A binder to the DUF2019 domain-containing protein from Corallococcus faces a mixed chemical problem. The site, built from helices and loops, sets exposed hydrophobic side chains among charged and polar groups. A nanobody has to cover the former while leaving the latter with either water or a hydrogen-bonding partner.

Target sequence: MTLEALVKQFADNVAAQTDAIFKPGADPDDRHGDLYIQAFKELRALGDSGREALASLFTHPRADVRVAAASFLLRYRTAEAKAILDEVAQRKGFFAFEAGQALKRWEEGTWALDPE

Starting nanobody: QVQLVESGGGMVQPGGSLRLSCAASGFTSDDYLLSWVRRAPGKGPEWVSDINAENDETWYADSVKGRFTISRDNAKNTLYLQMNSLKPEDTALYYCARFEYIQFKRYIHWGQGTQVTVSS

This is the structural model for those sequences.
């Protein structure tokens, strides 16, 4: 699968998960989460090329996509990723909590989303 | 089995008060966000208030700030929303929600909702 296709799979499934779980009564464990995590794992396996491709999502129009991309790139694009997470953490709701948790775990050294 | 159950809704006149409860059971995570979310007739969900379970930090939407108070009782695994100075605009189905971030996945658990109706 091409870099562009993997980045699209990541972004589309982050967005689809948000849309699916923000409905009262939704199933909390859904397939879209598995699909964007799978796309990330494949991008990570491509090294710097995959990381650079994923960083293209830092300007995505959806906040949920930007937060997810920033969270996965904290180790490699730290200043840029923190700026995105800080901006969203000032908002409210699930995205602010998610961004805040990523920043907290990063500062504490317990961030496991991209272990060595 | 995880579960969130809201209660305390009802009909009240403008200026009145209600206290909503949300009982949680079956959860094992320590880091989570608890929220009250409301859905007015014909509208999408609106986040009303949050409390971070780790540090009890709270947030309120501007529309309810100063009138609503979120709190929780850890011994009872219960989230509360004290609603004062209620307005017709507060009429909605109120849900509690629990947000968890576990092993690369986002989870949102919803209650069934409790109806609040503010009318003369």
């Amino acid at each position: 699968m091409t870099l562009e296709a993997l980045v699209k799979q990541f972004a589309d499934n982050v967005a689809a998960q948000t849309d699916a779980i923000f409905k009262p009564g939704a199933d909390p464990d859904d397939r879209h989460g598995d699909l964007y995590i799978q796309a990330f794992k494949e991008l990570r396996a491509l090294g710097d090329s995959g990381r650079e491709a994923l960083a293209s999502l830092f300007t995505h129009p959806r906040a949920d996509v930007r937060v997810a991309a920033a969270s996965f790139l904290l180790r490699y694009r730290t200043a840029e990723a923190k700026a995105i997470l800080d901006e969203v953490a000032q908002r409210k709701g699930f995205f602010a909590f998610e961004a805040g948790q990523a920043l907290k775990r990063w500062e504490e050294g317990t961030w496991a989303l991209d272990p060595e | 089995q995880v579960q969130l159950v809201e209660s305390g809704g009802g009909m009240v006149q403008p200026g009145g008060s209600l206290r909503l409860s949300c009982a949680a059971s079956g959860f094992t995570s320590d880091d989570y966000l608890l929220s009250w979310v409301r859905r007015a007739p014909g509208k999408g969900p609106e986040w009303v208030s949050d409390i971070n379970a780790e540090n009890d930090e709270t947030w309120y939407a501007d529309s309810v700030k100063g009138r609503f108070t979120i709190s929780r009782d850890n011994a009872k695994n219960t989230l509360y929303l004290q609603m004062n100075s209620l307005k017709p605009e507060d009429t909605a189905l109120y849900y509690c929600a629990r947000f968890e971030y576990i092993q690369f996945k986002r989870y949102i658990h919803w209650g069934q909702g409790t109806q609040v109706t503010v009318s003369s």

All structures and effects described here come from computational prediction, not from measurement. Residues are numbered sequentially along each chain, without an antibody numbering scheme. Each candidate carries one mutation in the binder and is compared with the reference, the best design up to that point.

## Candidate 1: I108L

In the binder's CDR3, I108 rests against target I21, F22 and F94. Introduce I108L and what you get is a predicted improvement in binding. Leucine keeps the same partners, so its different branching probably fits this hydrophobic patch better. This candidate becomes the reference.

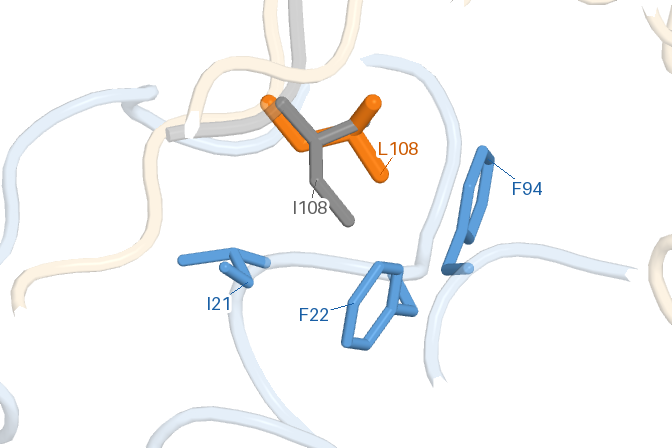
I108L beside target I21, F22 and F94, with the old side chain gray, the new one orange and target residues blue. These views use one predicted model apiece and draw its polar contacts as dashes; the text counts only contacts that most of the models share.

## Candidate 2: F99I

F99, also in CDR3, contacts target F22, F94, F97 and E98. Given F99I, predicted binding drops sharply. Isoleucine retains only F94, and the binder shifts position. The broad ring is probably needed to span the target's aromatic cluster.

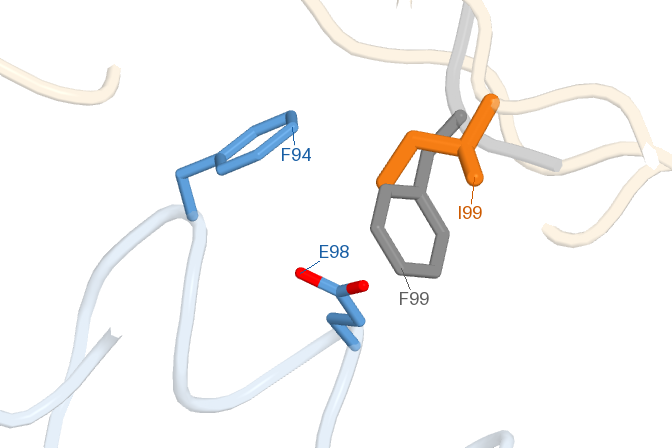
F99I near target F94 and E98, with the old binder overlaid on the new pose.

## Candidate 3: L108Y

Binder L108 sits against target I21, F22 and F94. Due to L108Y, the modelled interaction is undermined. Tyrosine holds on to I21 alone, suggesting that a rigid, polar-tipped ring cannot settle where leucine does.

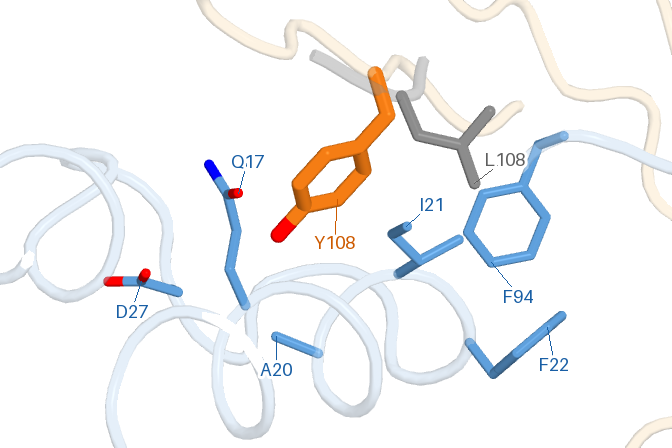
L108Y among target residues including I21, F22 and F94.

## Candidate 4: F104I

In CDR3, F104 touches target F72, W111, L113 and P115, while its backbone hydrogen-bonds to target Y36. F104I appears detrimental to predicted binding. Isoleucine keeps that bond and meets target A68, F72 and L113, but binder L108 and W110 lose contacts. A side chain branched at its β carbon, next to the backbone, may distort the loop.

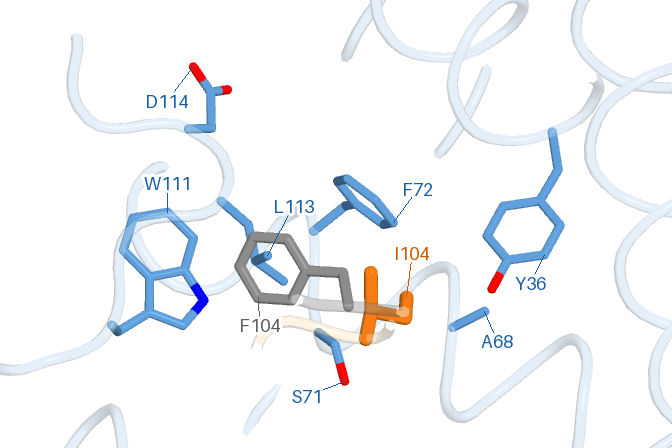
F104I with target Y36, A68, F72, W111 and L113.

## Candidate 5: F99V

Binder F99 bridges target F22, F94, F97 and E98. Should F99V be made, recognition of the target is expected to deteriorate severely. No reliable bound arrangement emerges. Like isoleucine, valine is hydrophobic but probably lacks the necessary reach and flat face.

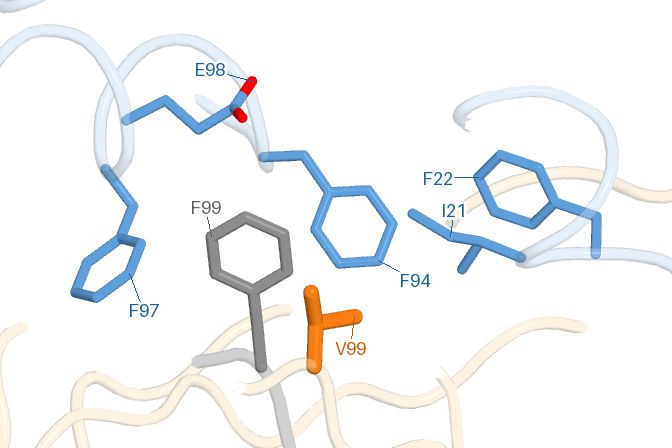
F99V with target I21, F22, F94, F97 and E98.

## Candidate 6: E54W

E54 in CDR2 forms a salt bridge with target K104. Introduce E54W and what you get is no appreciable shift in predicted binding. Tryptophan finds no lasting partner. The salt bridge may be worth little, as is common where water competes for the charges.

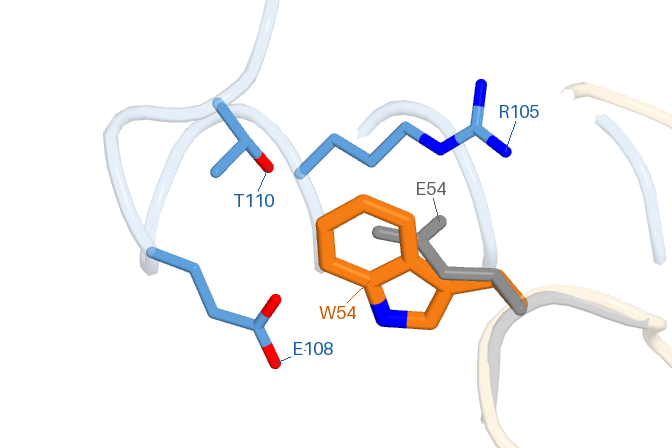
E54W near target R105, E108 and T110, with the old binder overlaid on the new pose.

## Candidate 7: Y107M

Y107 in CDR3 only grazes target P28 and D29. Given Y107M, computed binding drops steeply. Methionine brushes target D30, while binder F104 loses target W111 and binder L108 loses target F94. Tyrosine's own contacts do not explain so large an effect; it may support the loop's shape.

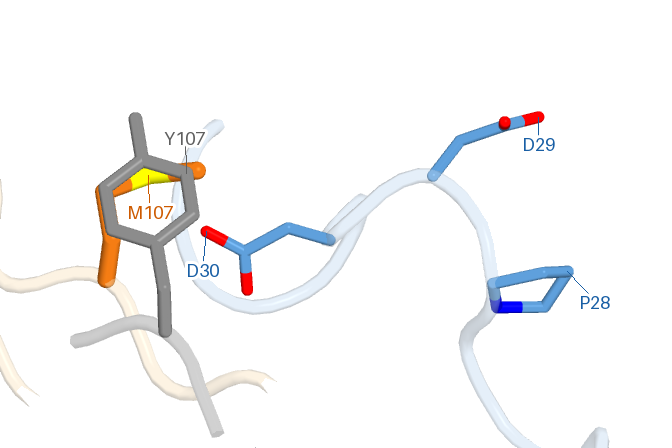
Y107M beside target P28, D29 and D30.

## Candidate 8: S35G

S35 in CDR1 lies against target F94. Due to S35G, the predicted interaction is badly undermined. Glycine makes no stable contact, and binder W110 loses its hold on target I21 and F22. Removing even this small side chain may leave a gap or loosen the strand.

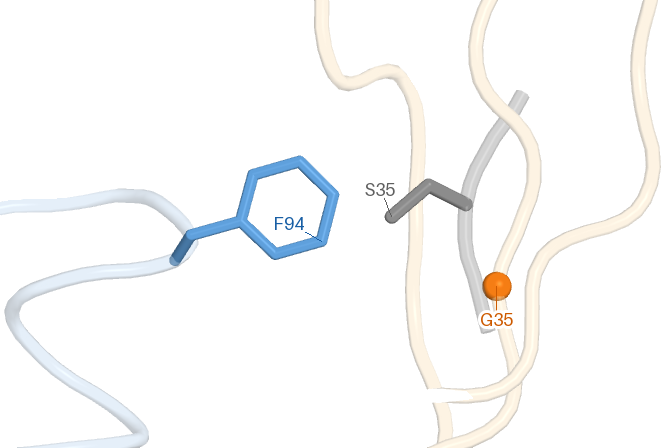
S35G beside target F94.

## Candidate 9: Y32M

Y32 in CDR1 makes only glancing contact with target F97. Y32M appears detrimental to modelled binding. Methionine touches F97 just as lightly, so the contacts leave the decline unexplained.

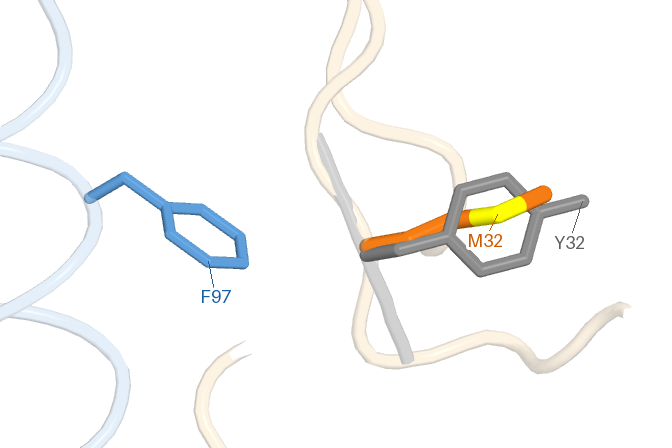
Y32M beside target F97.

## Candidate 10: Y101V

Y101 in CDR3 leans on target E98 and Q101. Should Y101V be made, recognition is predicted to improve. Valine keeps E98, while binder R106 trades a hydrogen bond to the backbone of target V14 for one to that of D64 and reaches target F95. The smaller residue may let the loop seat more comfortably. Y101V joins I108L in the reference.

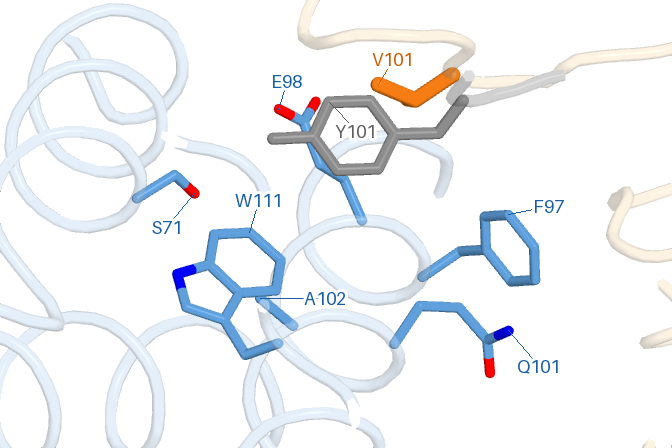
Y101V among target residues including F97, E98 and Q101.

## Candidate 11: L33P

L33 in CDR1 covers target F94 and F97. Introduce L33P and what you get is a large decline in predicted binding. The binder can no longer be placed with confidence. Proline probably sacrifices leucine's packing and may also strain the backbone.

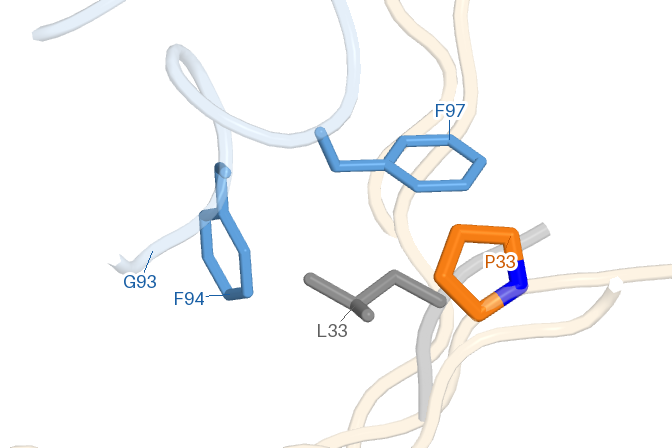
L33P overlaid on the earlier design's pose, near target G93, F94 and F97.

## Candidate 12: L33N

The reference still holds L33 against target F94 and F97. Given L33N, expected binding drops heavily, again without a dependable pose. Asparagine is close to leucine in size but polar, which suggests that these rings need a hydrophobic partner.

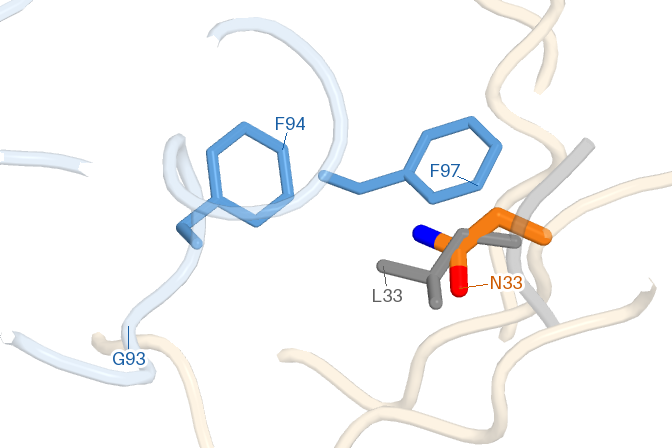
L33N near target G93, F94 and F97.

## Candidate 13: F104I alongside V101

With V101 in the binder, F104 contacts target S71, F72, W111 and L113 through P115, and its backbone bonds to Y36. Due to F104I, the computed interaction is greatly undermined. Isoleucine touches target I37, F72 and L113 but loses the Y36 bond, again suggesting that β-branching suits this backbone poorly.

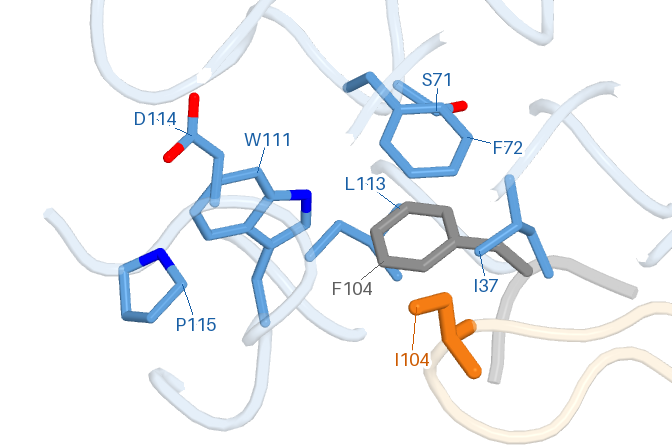
F104I with target I37, S71, F72, W111 and L113 through P115.

## Candidate 14: L108W

Binder L108 occupies the patch formed by target I21, F22 and F94. L108W appears detrimental to predicted binding. Tryptophan keeps I21 but exchanges both phenylalanines for target Q17, P28 and D30. Like tyrosine, it seems too bulky for the patch, and its new contacts apparently do not compensate.

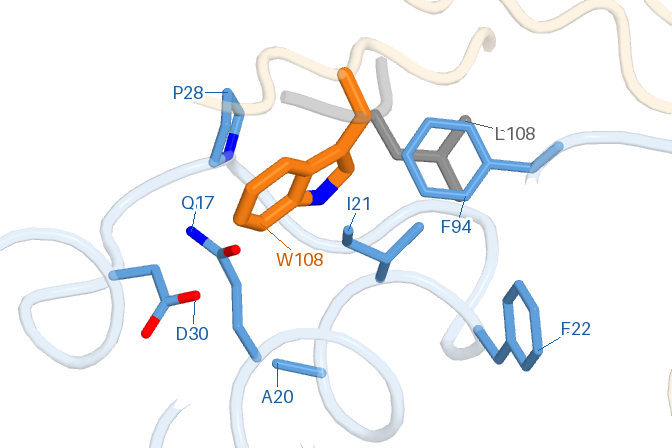
L108W with target Q17, I21, F22, P28, D30 and F94.

## Candidate 15: D50N

D50 in CDR2 skims target G93. Should D50N be made, recognition is expected to continue essentially unaltered. Asparagine makes the same faint contact, so the charge probably matters little. The reference keeps D50.

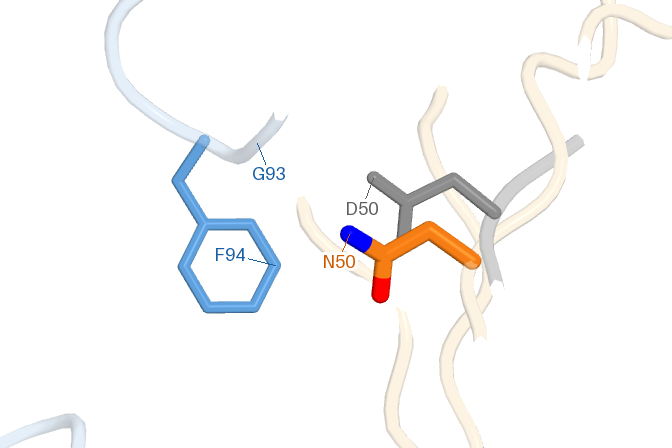
D50N near target G93 and F94.

## Candidate 16: S29F

S29 in CDR1 has no persistent contact with the target. Introduce S29F and what you get is a steep decline in modelled binding. No trustworthy pose remains, and the contacts offer no explanation. The large ring might disturb the conformation of CDR1.

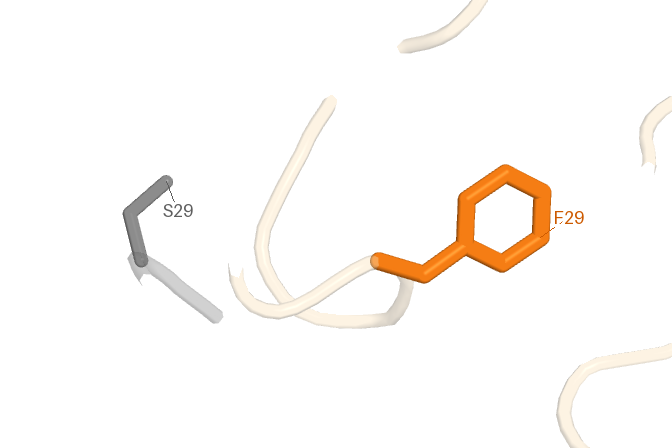
S29F overlaid on the earlier design's pose, with no target residue near enough to draw.

## Candidate 17: F104G

Binder F104 spreads its ring across target S71, F72, W111 and L113 through P115. Given F104G, predicted binding rises. Glycine keeps only the backbone bond to target Y36, but binder D31, F99 and V101 gain contacts with target Q101, E98 and R105, respectively. Since isoleucine fares worse and glycine better, backbone freedom may matter more here than side-chain packing. F104G is carried into the reference.

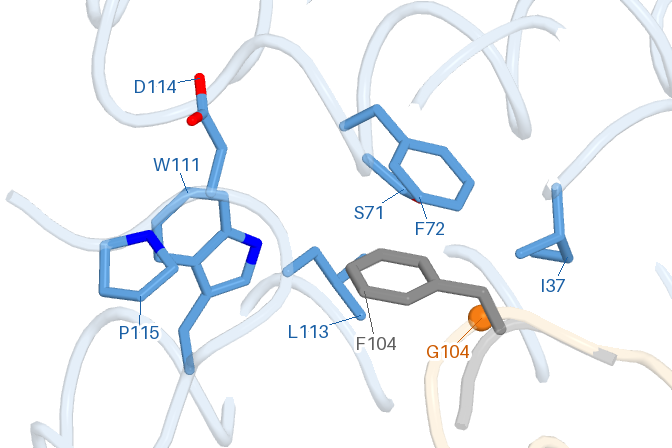
F104G with target I37, S71, F72, W111 and L113 through P115.

## Candidate 18: R106Y

R106 in CDR3 hydrogen-bonds to target V14, Q17, T18 and Y36 and lies against E98. Due to R106Y, the predicted interaction is severely undermined. Tyrosine merely rests on target Q17 and I21, and the binder moves. It probably cannot replace arginine's flexible reach and multiple hydrogen-bond donors.

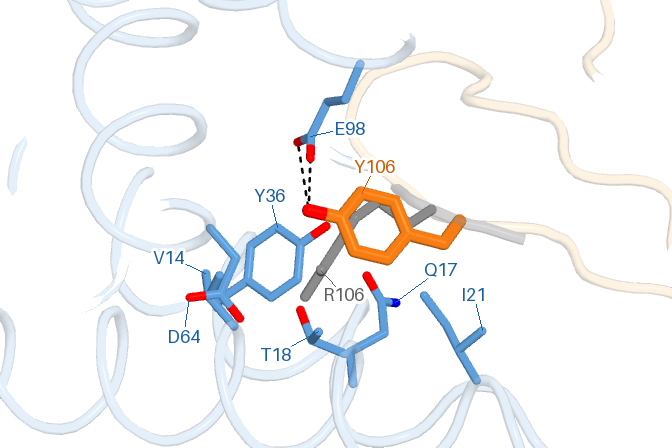
R106Y with target V14, Q17, T18, I21, Y36 and E98.

## Candidate 19: K105S

K105 in CDR3 runs along target G33 and I37 and forms a salt bridge with D34. K105S appears strongly detrimental to computed binding. Serine hydrogen-bonds to target D30 instead. Lysine's charge and long hydrocarbon stem may both contribute, but this mutation removes them together.

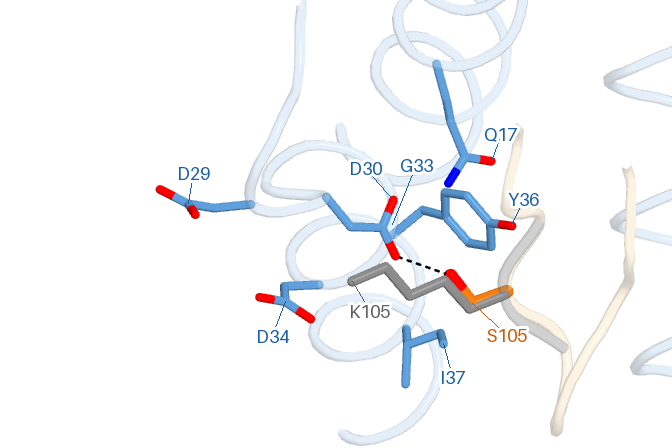
K105S with target D30, G33, D34 and I37.

## What the predictions favor

The best design is candidate 17, which combines I108L, Y101V and F104G and is predicted to bind far better than the start, with a confidently modelled interface.

Final sequence: QVQLVESGGGMVQPGGSLRLSCAASGFTSDDYLLSWVRRAPGKGPEWVSDINAENDETWYADSVKGRFTISRDNAKNTLYLQMNSLKPEDTALYYCARFEVIQGKRYLHWGQGTQVTVSS

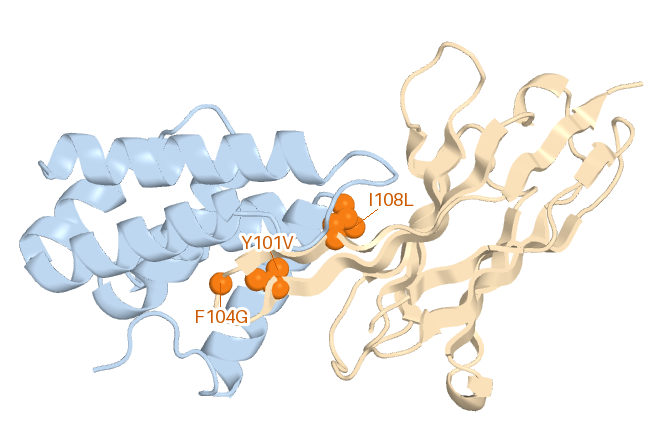
The final complex, with the target pale blue, the binder pale orange and side chains that differ from the start as orange spheres.

The predictions favor a closely fitted hydrophobic cover for target I21, F22, F94 and F97: leucine at binder position 33, phenylalanine at 99 and leucine at 108, supported by S35. Framework residues W47 and W110 also contact this patch, though neither is varied. On the polar side, they favor binder K105 opposite target D34, and binder R106 bonding around target Q17 and T18. Within CDR3, valine at 101 and glycine at 104 are preferred to the starting aromatics, perhaps because they let the loop settle.

Binder positions 50 and 54 tolerate the mutations tried, whereas S29, Y32 and Y107 are best kept despite having little or no target contact. The predictions argue against proline or a polar residue at 33, smaller aliphatics at 99, isoleucine at 104, large aromatics at 108, and giving up the long basic side chains at 105 and 106.